Improving a minibinder against the Bacillales immunity repressor

The target is an immunity repressor protein from Bacillales, and the chain used here may be only one domain of it: MLAQRLRFTRKAKKLTQEELAKIVNTTKGTISNYENGHSTPSNEMLSLLADALDTTTDYLLGRTDNPSSTSKTRLPELSEKDERDIAKRLKKFKEEIEKSDGLAFSGEPLSEEARESLIESIEHIFRMTQRINKKYTPKKYSKDE

The binder is an 86-residue minibinder, and its starting sequence is: GPPPSPEERKRILASNIKILAKIMEEQVELAKSRNPEFYKAVVDLAVEILGVKIELLFALDDDDDDDELTEEEREAFELLEQFRNR

This is the structural model for those sequences.
Amino acid sequence: MLAQRLRFTRKAKKLTQEELAKIVNTTKGTISNYENGHSTPSNEMLSLLADALDTTTDYLLGRTDNPSSTSKTRLPELSEKDERDIAKRLKKFKEEIEKSDGLAFSGEPLSEEARESLIESIEHIFRMTQRINKKYTPKKYSKDE
Amino acid sequence: GPPPSPEERKRILASNIKILAKIMEEQVELAKSRNPEFYKAVVDLAVEILGVKIELLFALDDDDDDDELTEEEREAFELLEQFRNR
């Protein structure tokens, strides 16, 4: 996890391995070893890398998926109605993929693995979007009183 | 069946990133009429979801020193940057 996130974050900052190494006072080879998983940075080096990449050590370590320093906010749970609505949206999406054999989405047919992986990602998006929507929409909590 | 090759996995992931970006663009567009906190939360979700998938795309790269982005990585990163600039 660290190796993948270090590489991603470095590339997102448009830094070469050499440039990052200079910022944190190490060698290109050391950065390469971190990014390939051949070695693990010390706590001090991890902090320097996080600072250089404008991110957090928690993100680099895989403890969060949010690269910024902002606190995570809790999100509401989905209701049974939410689950039914999400299932309906997902079924419609599955039908659209099947009708087009994926062509309208990628310009080429999707393999079964690509289709299944995509559907899982879409379900996650629908669930998270609904949880966010619930957080920022006035709640009707008559039952909790 | 047999597991997909590394090159096939890259192609699948890159294709899925494009589709997810289209879906997140729709969600962001729908969020524009809501309050700014809701809009920011939806944009942040797009960045998080696409970022995770792009991290996986970079992890499939066999090049040890990759200061240059592959075609798939470049396209995916450009999509991510569109959301980050919102």

The structures and the changes in binding described here are a computational model's output; none of them has been measured.

The site on the target has two characters. One part is largely nonpolar, built from the target's F93, L118, I122, I125, M128, I132 and Y136, with polar S117, S121 and N133 among them. The other is rich in positive charge, with the target's R5, R7, R10 and K11 grouped around F8. The starting binder meets the first part with helix 1 and the early part of helix 2, using I19, L20, I23, F38, A41 and L45. It meets the second with the end of helix 2, the acidic loop after it, and helix 3, where E55, D61, D66, D67 and E73 all form salt bridges to target arginines or lysines. Each step below changes the best design so far, called the reference, and is judged against it.

Step 1 is V52E, in helix 2 of the binder. It is predicted to be neutral, and the reference stays as it was. V52 packs on the target's D65, while E52 has no steady contact with the target. Nearby in the acidic loop, the binder's D64 gains a salt bridge with the target's R7 as D66 loses one with R10. The added negative charge probably brings little because it finds no positive partner in this pose.

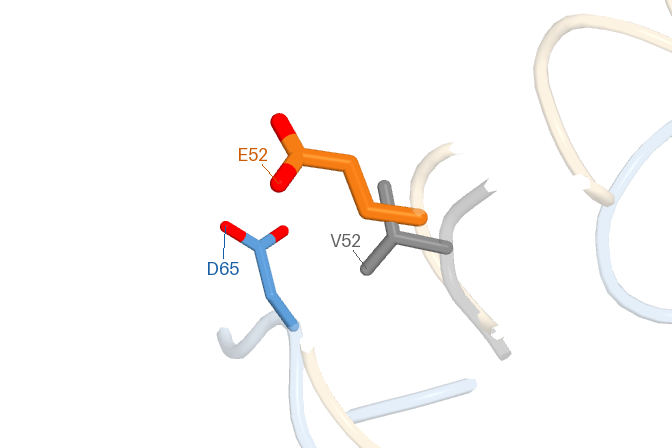
V52E in close-up, with the old side chain in gray, the new one in orange and the target's D65 in blue. Throughout, dashed lines are the polar contacts of just the one model drawn; the text goes by what most predictions agree on, which may be fewer bonds.

Step 2 is L20M, in helix 1. By the score it is level with the reference, which is kept. L20 packs on the target's L118, S121 and I122; M20 keeps S121, gives up the other two and reaches I125. Both side chains are nonpolar and similar in size, which likely explains the even result, although the binder's D66 and D67 also lose polar contacts with the target's R10 and Q17.

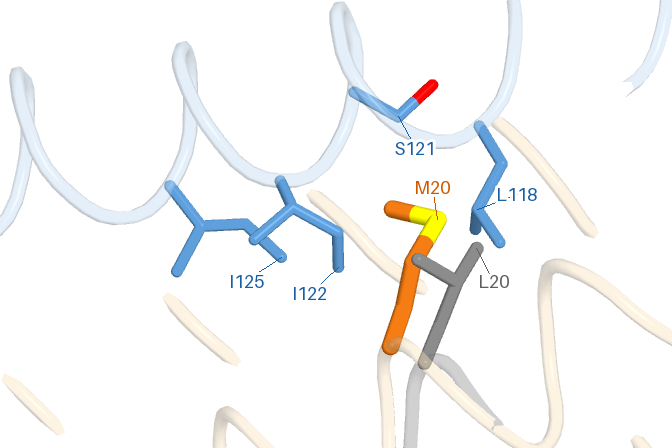
L20M in close-up, with the target's L118, S121, I122 and I125.

Step 3 combines R34I/E55A/D65N. The combination is predicted to impair binding and is not carried forward. In the reference, the binder's R34 hydrogen-bonds to the target's N133, and E55 packs on R5 and F8, forms a salt bridge with R5 and hydrogen-bonds to Y59. D65 of the binder has no steady contact. The model does not place the new complex reliably, so the contacts of the new side chains cannot be read. Removing charged groups that had partners may be part of the cause, but the three mutations came together and none can be blamed alone.

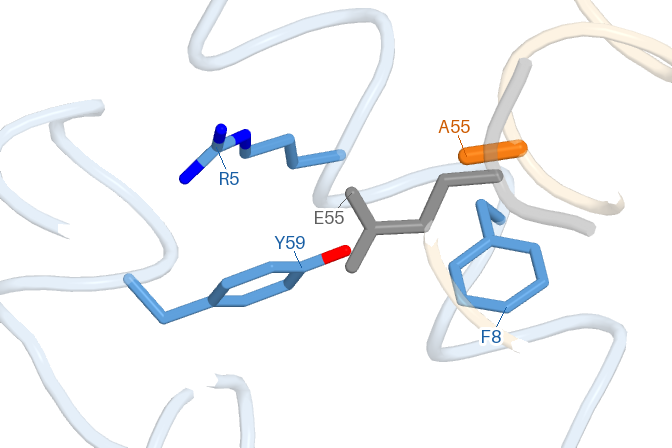
E55A in close-up, with the target's R5, F8 and Y59.

Step 4 is D65Y/F77L, one mutation in the acidic loop and one in helix 3. Predicted affinity is essentially unchanged, and the reference stands. Neither D65 nor Y65 holds a steady contact, and L77 packs on the target's A12 just as F77 does. Elsewhere the binder's R9 gains a salt bridge with the target's E113, while N16 loses its hydrogen bond to S117. A small nonpolar neighbor such as A12 can probably be covered by either leucine or phenylalanine.

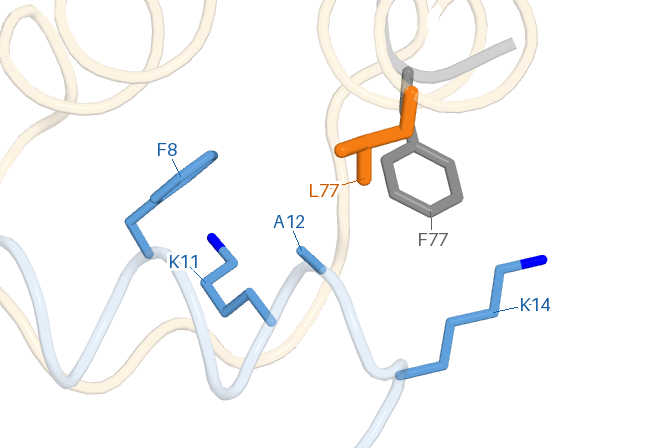
F77L in close-up, with the target's F8, K11, A12 and K14.

Step 5 returns to helix 2 with V52I. The mutation is predicted to be neutral, so valine remains in the reference. I52 packs on the target's D65 as V52 does, and the binder's D67 loses its salt bridge with R10. Isoleucine adds only a little nonpolar bulk, and beside a charged residue that is unlikely to count for much.

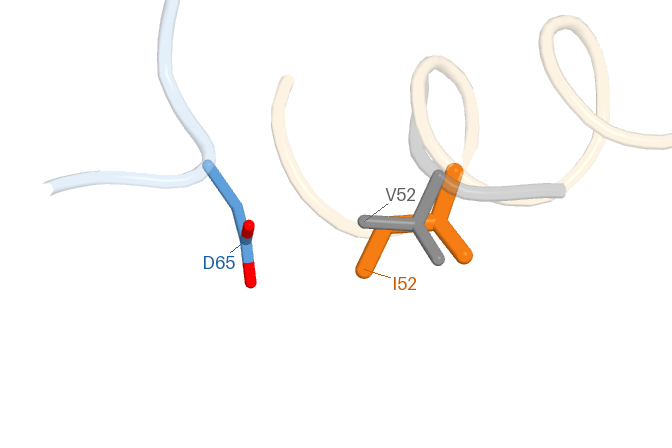
V52I in close-up, with the target's D65.

Step 6 is I54M, also in helix 2. It is expected to bind about as well as the reference, which does not change. Both side chains pack on the target's F8, and the likely reason for the tie is that one nonpolar side chain has replaced another of similar size. The binder's L45 gains packing on T129, while D67 loses its contacts with R10 and Q17.

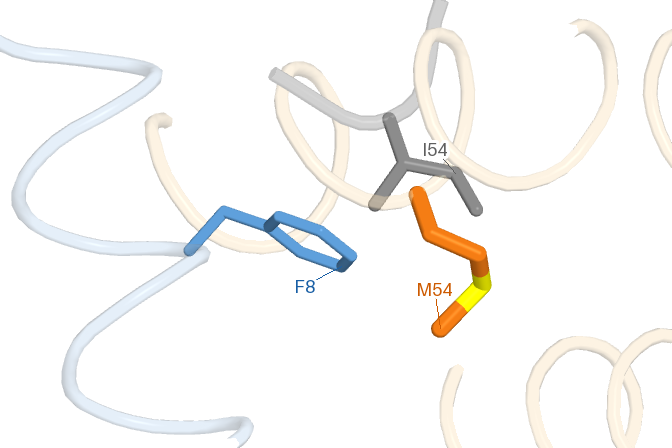
I54M in close-up, with the target's F8.

Step 7 joins I19L/L45T/D67T. The triple mutant is inferior by the score and is set aside. In the reference, the binder's I19 packs on the target's F105 and L118, L45 packs on M128 and I132, and D67 forms a salt bridge with R10 and hydrogen-bonds to the backbone of Q17. No dependable placement emerges for the mutant, so its own contacts are unknown. Threonine is more polar than the leucine it replaces among nonpolar neighbors, and it lacks the charge of aspartate beside an arginine, so either change could plausibly hurt. The step does not separate them.

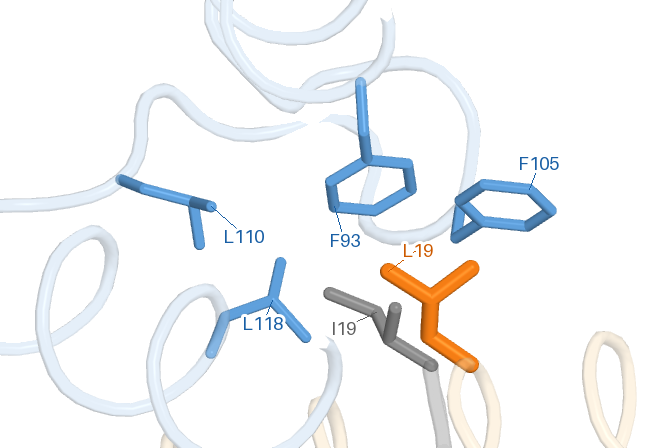
I19L in close-up, with the target's F93, F105, L110 and L118.

Step 8 is D66E, in the acidic loop. It is predicted to be neutral, and aspartate stays. D66 packs on the target's R7 and K11 and forms salt bridges with R7 and R10, whereas E66 makes only slight contact with R10 and K11. The charge is the same and the side chain longer. The contacts alone would suggest a loss, and they do not explain why the score holds steady.

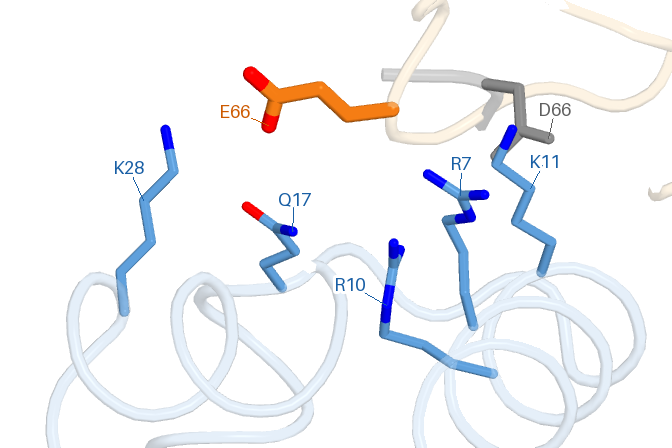
D66E in close-up, with the target's R7, R10, K11, Q17 and K28.

Step 9 brings together I12E/G51S/D62A. This design is superior by the score and becomes the new reference, carrying all three mutations. On helix 1, I12 packs on the target's A114; E12 keeps that packing and adds a hydrogen bond to S111. On helix 2, G51 lies at the edge of the target's F8, and S51 packs on it. In the loop, D62 has no steady contact and A62 only grazes N36. The binder's N16 and D67 each lose a hydrogen bond. A polar side chain near a serine is a plausible source of the gain, but the three mutations are not tested apart.

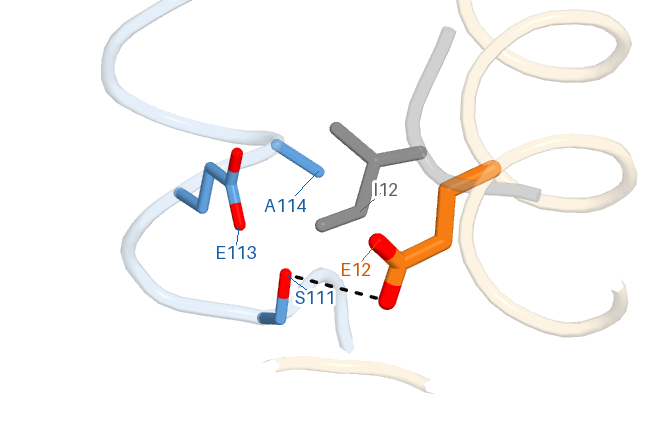
I12E in close-up, with the target's S111, E113 and A114.

Step 10 applies N16Q/L20I/V52P to the new reference. Predicted affinity neither rises nor falls, and none of the three is kept. N16 now hydrogen-bonds to the backbone of the target's A114; Q16 hydrogen-bonds to S117 instead and packs on L118. I20 keeps L118 and S121 but loses I122, and P52 gives up the packing on D65. The swaps at 16 and 20 preserve polarity and nonpolar character respectively, which probably helps keep the balance.

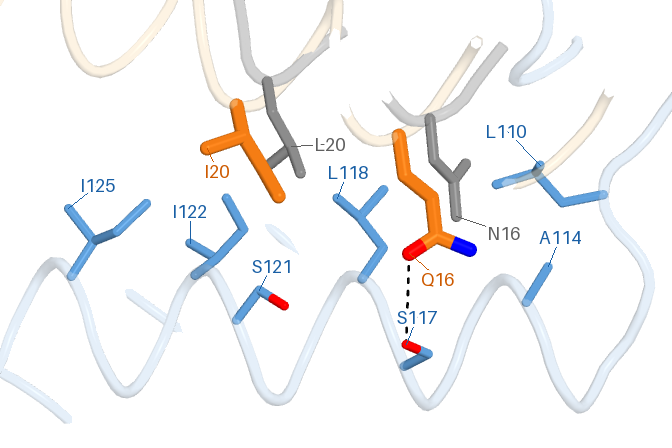
N16Q and L20I in close-up, with the target's L110, A114, S117, L118, S121, I122 and I125.

Step 11 is V52Q/E68P. The pair is expected to be neither a stronger nor a weaker binder, and the reference is retained. Q52 has no steady contact where V52 packs on the target's D65, and position 68 only brushes K11 with either residue. Around them, the binder's D67 loses its salt bridge with R10 while L80 gains packing on F8. Since neither position contributes much contact to begin with, there is probably little to lose.

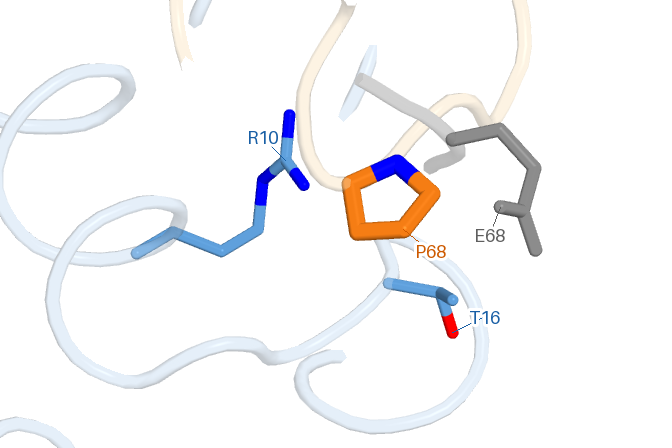
E68P in close-up, with the target's R10 and T16.

Step 12 is E48S, in helix 2. It is predicted to be neutral, and glutamate stays. E48 packs on the target's D65 although both carry negative charge; the side chain of S48 hydrogen-bonds to the backbone of D65. Relief from the like charges may be offset by the loss of packing from a larger side chain.

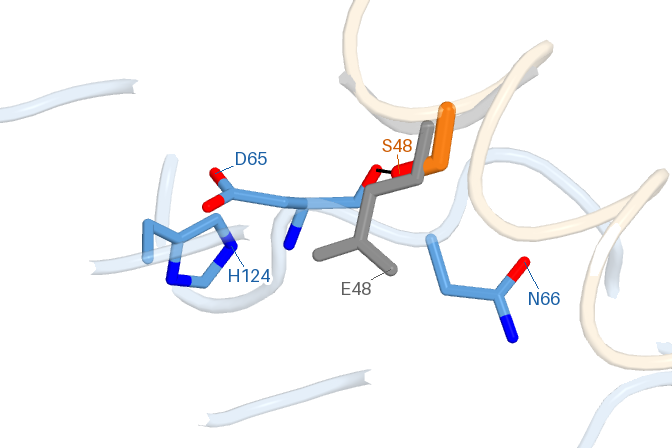
E48S in close-up, with the target's D65, N66 and H124.

Step 13 is F77Y, in helix 3. By the score it matches the reference, which keeps phenylalanine. Both aromatic side chains pack on the target's A12, and the added hydroxyl finds no steady partner, a likely reason for the lack of change. The binder's S51 loses its packing on F8.

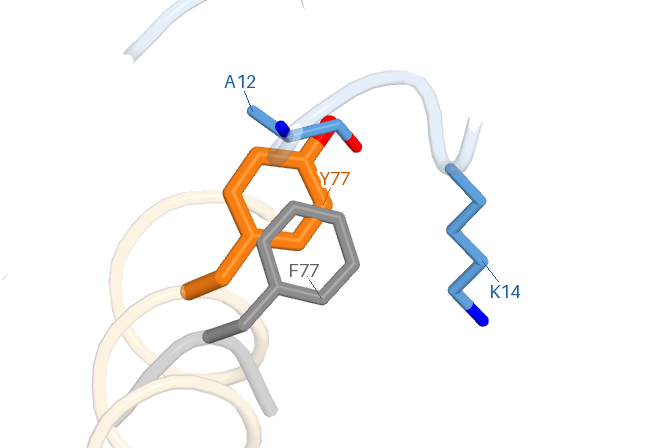
F77Y in close-up, with the target's A12 and K14.

Step 14 is D64E, in the acidic loop. The effect on predicted binding is nil, and the reference is unaltered. D64 lightly touches the target's R7, and E64 has no steady contact. Elsewhere the backbone of the binder's D44 gains a hydrogen bond to N66. The two acids carry the same charge, and neither is well engaged here, so a flat result is unsurprising.

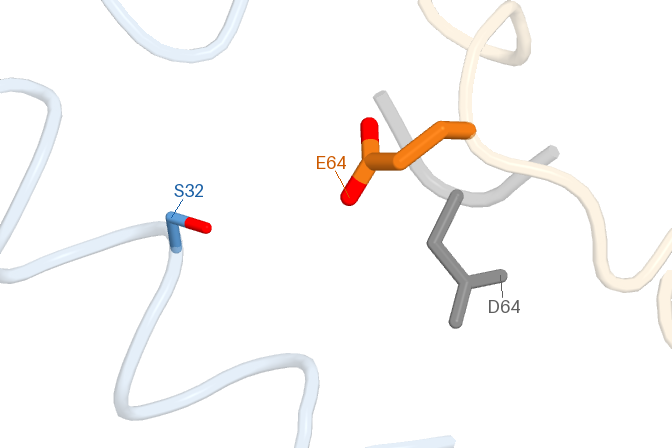
D64E in close-up, with the old binder laid onto the new pose and the target's S32 shown.

Step 15 is E37D/F58H/L69M. The three together are predicted to be neutral and are not adopted. D37 packs on the target's Y136 as E37 does, and H58 packs on F8 and K11 as F58 does. L69 packs on K11, a contact that M69 does not hold. The preserved contacts at 37 and 58 probably account for most of the tie.

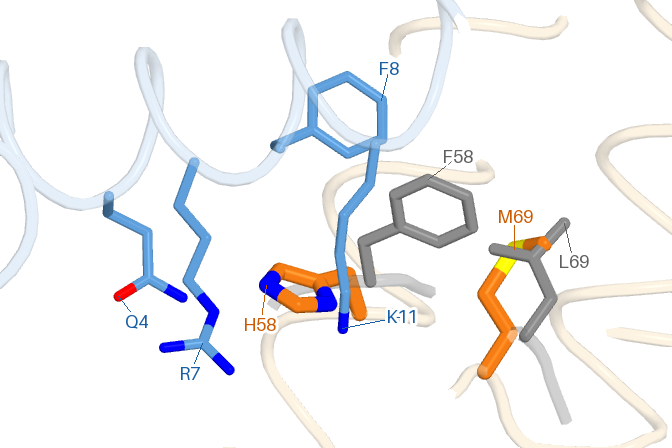
F58H and L69M in close-up, with the target's Q4, R7, F8 and K11.

Step 16 is E55D/A59E, near the end of helix 2. Predicted affinity stays level, and the reference remains in place. D55 keeps the salt bridge with the target's R5 and the hydrogen bond to Y59 but loses packing on R5 and F8, as expected of a shorter side chain with the same charge. A59 packs on Q4, which E59 only grazes, and the binder's F58 loses its contact with K11.

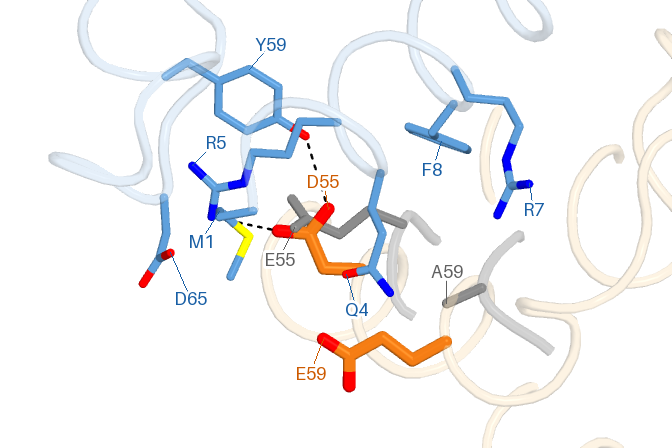
E55D and A59E in close-up, with the target's M1, Q4, R5, R7, F8, Y59 and D65.

Step 17 changes the same stretch with E55T/F58V. The pair is predicted to improve binding, and both mutations join the reference. E55 packs on the target's R5 and F8, with a salt bridge to R5 and a hydrogen bond to Y59; T55 gives up both polar contacts and packs on Q4 and F8. F58 packs on F8 and K11, and V58 on R7 and K11. The binder's D67 regains its hydrogen bond to the backbone of Q17, and L80 packs on F8. Smaller side chains may allow a closer fit around F8, but the contacts do not settle why losing a salt bridge should help, and the pair cannot be divided.

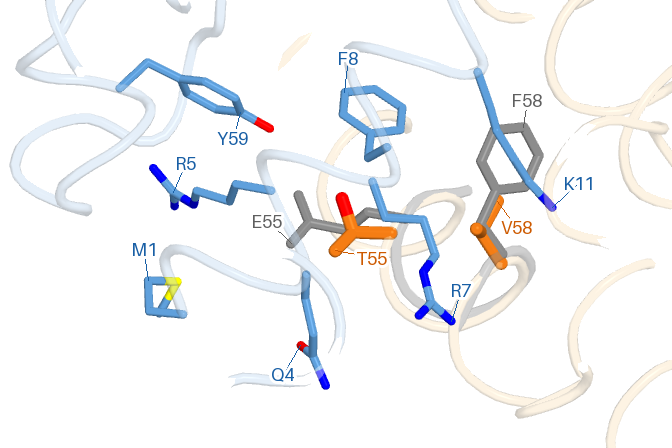
E55T and F58V in close-up, with the target's M1, Q4, R5, R7, F8, K11 and Y59.

Step 18 is V52E, the mutation of step 1, now made in the changed reference. This time it is predicted to be beneficial, and it is carried forward. V52 has no steady contact in this reference, while E52 forms a salt bridge with the target's R5, despite the like charge of D65 close by. With E55 gone, R5 is probably free to pair with a new acid, which would explain why the same mutation does nothing in step 1.

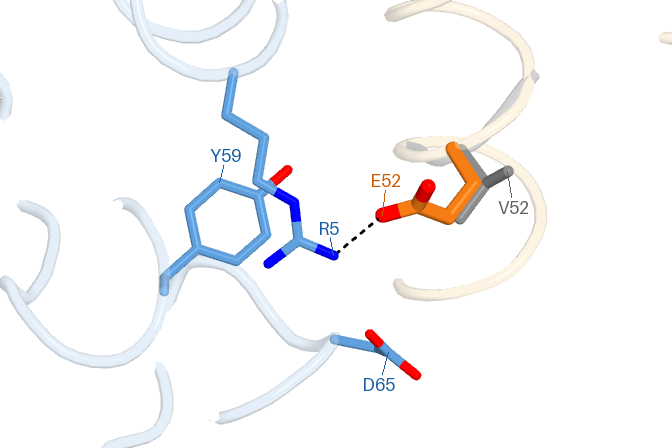
V52E in close-up, with the target's R5, Y59 and D65.

The design from step 18 is the best of the series. It carries I12E/G51S/D62A/E55T/F58V/V52E and is expected to be a far stronger binder than the starting design: GPPPSPEERKRELASNIKILAKIMEEQVELAKSRNPEFYKAVVDLAVEILSEKITLLVALDADDDDDELTEEEREAFELLEQFRNR

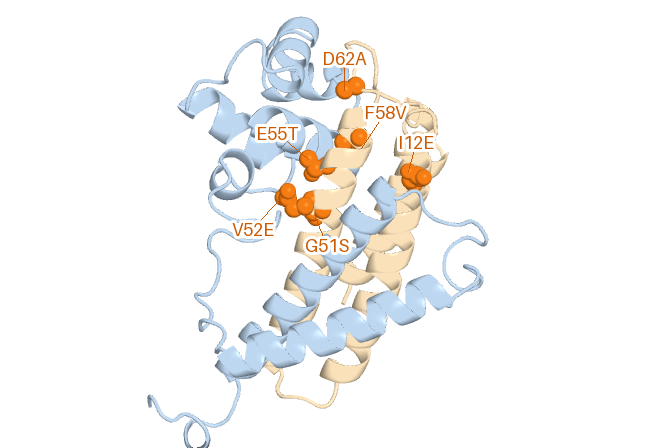
The whole final complex, with the target in pale blue, the binder in pale orange and the side chains that differ from the start as orange spheres.

What does this target want from a binder? For its nonpolar part, the predictions favor nonpolar side chains at binder positions 19, 20, 23, 38, 41 and 45, facing the target's F105, L118, I122, I125, M128, I132 and Y136. Position 20 accepts leucine, methionine or, alongside other mutations, isoleucine. A polar residue at 45 is best avoided, though the evidence is a triple mutant. At the rim, glutamate at 12 belongs to a favorable combination and hydrogen-bonds to S111, and R34 is worth keeping for its hydrogen bond to N133, again with doubt because it was changed only in company.

For the positive part, the predictions favor acids placed where a target arginine or lysine is free. In the final model, E52 pairs with R5, D65 with K28, D66 with R7 and K11, D67 with R10, and E73 with K11. The exact acid matters less at 66, where glutamate scores the same as aspartate. Around the target's F8, modest side chains serve well: S51, I54, T55 and V58 all pack there, and methionine does as well as isoleucine at 54. At 77, phenylalanine, tyrosine and leucine all keep contact with A12.

The clearest lesson comes from position 52. Isoleucine, proline and glutamine bring no predicted gain there, the last two tested alongside other mutations, and glutamate helps only after E55 has given way to threonine. A charge is worth adding when it has an unoccupied partner, and a mutation that does nothing in one reference can merit another trial once its neighbors change.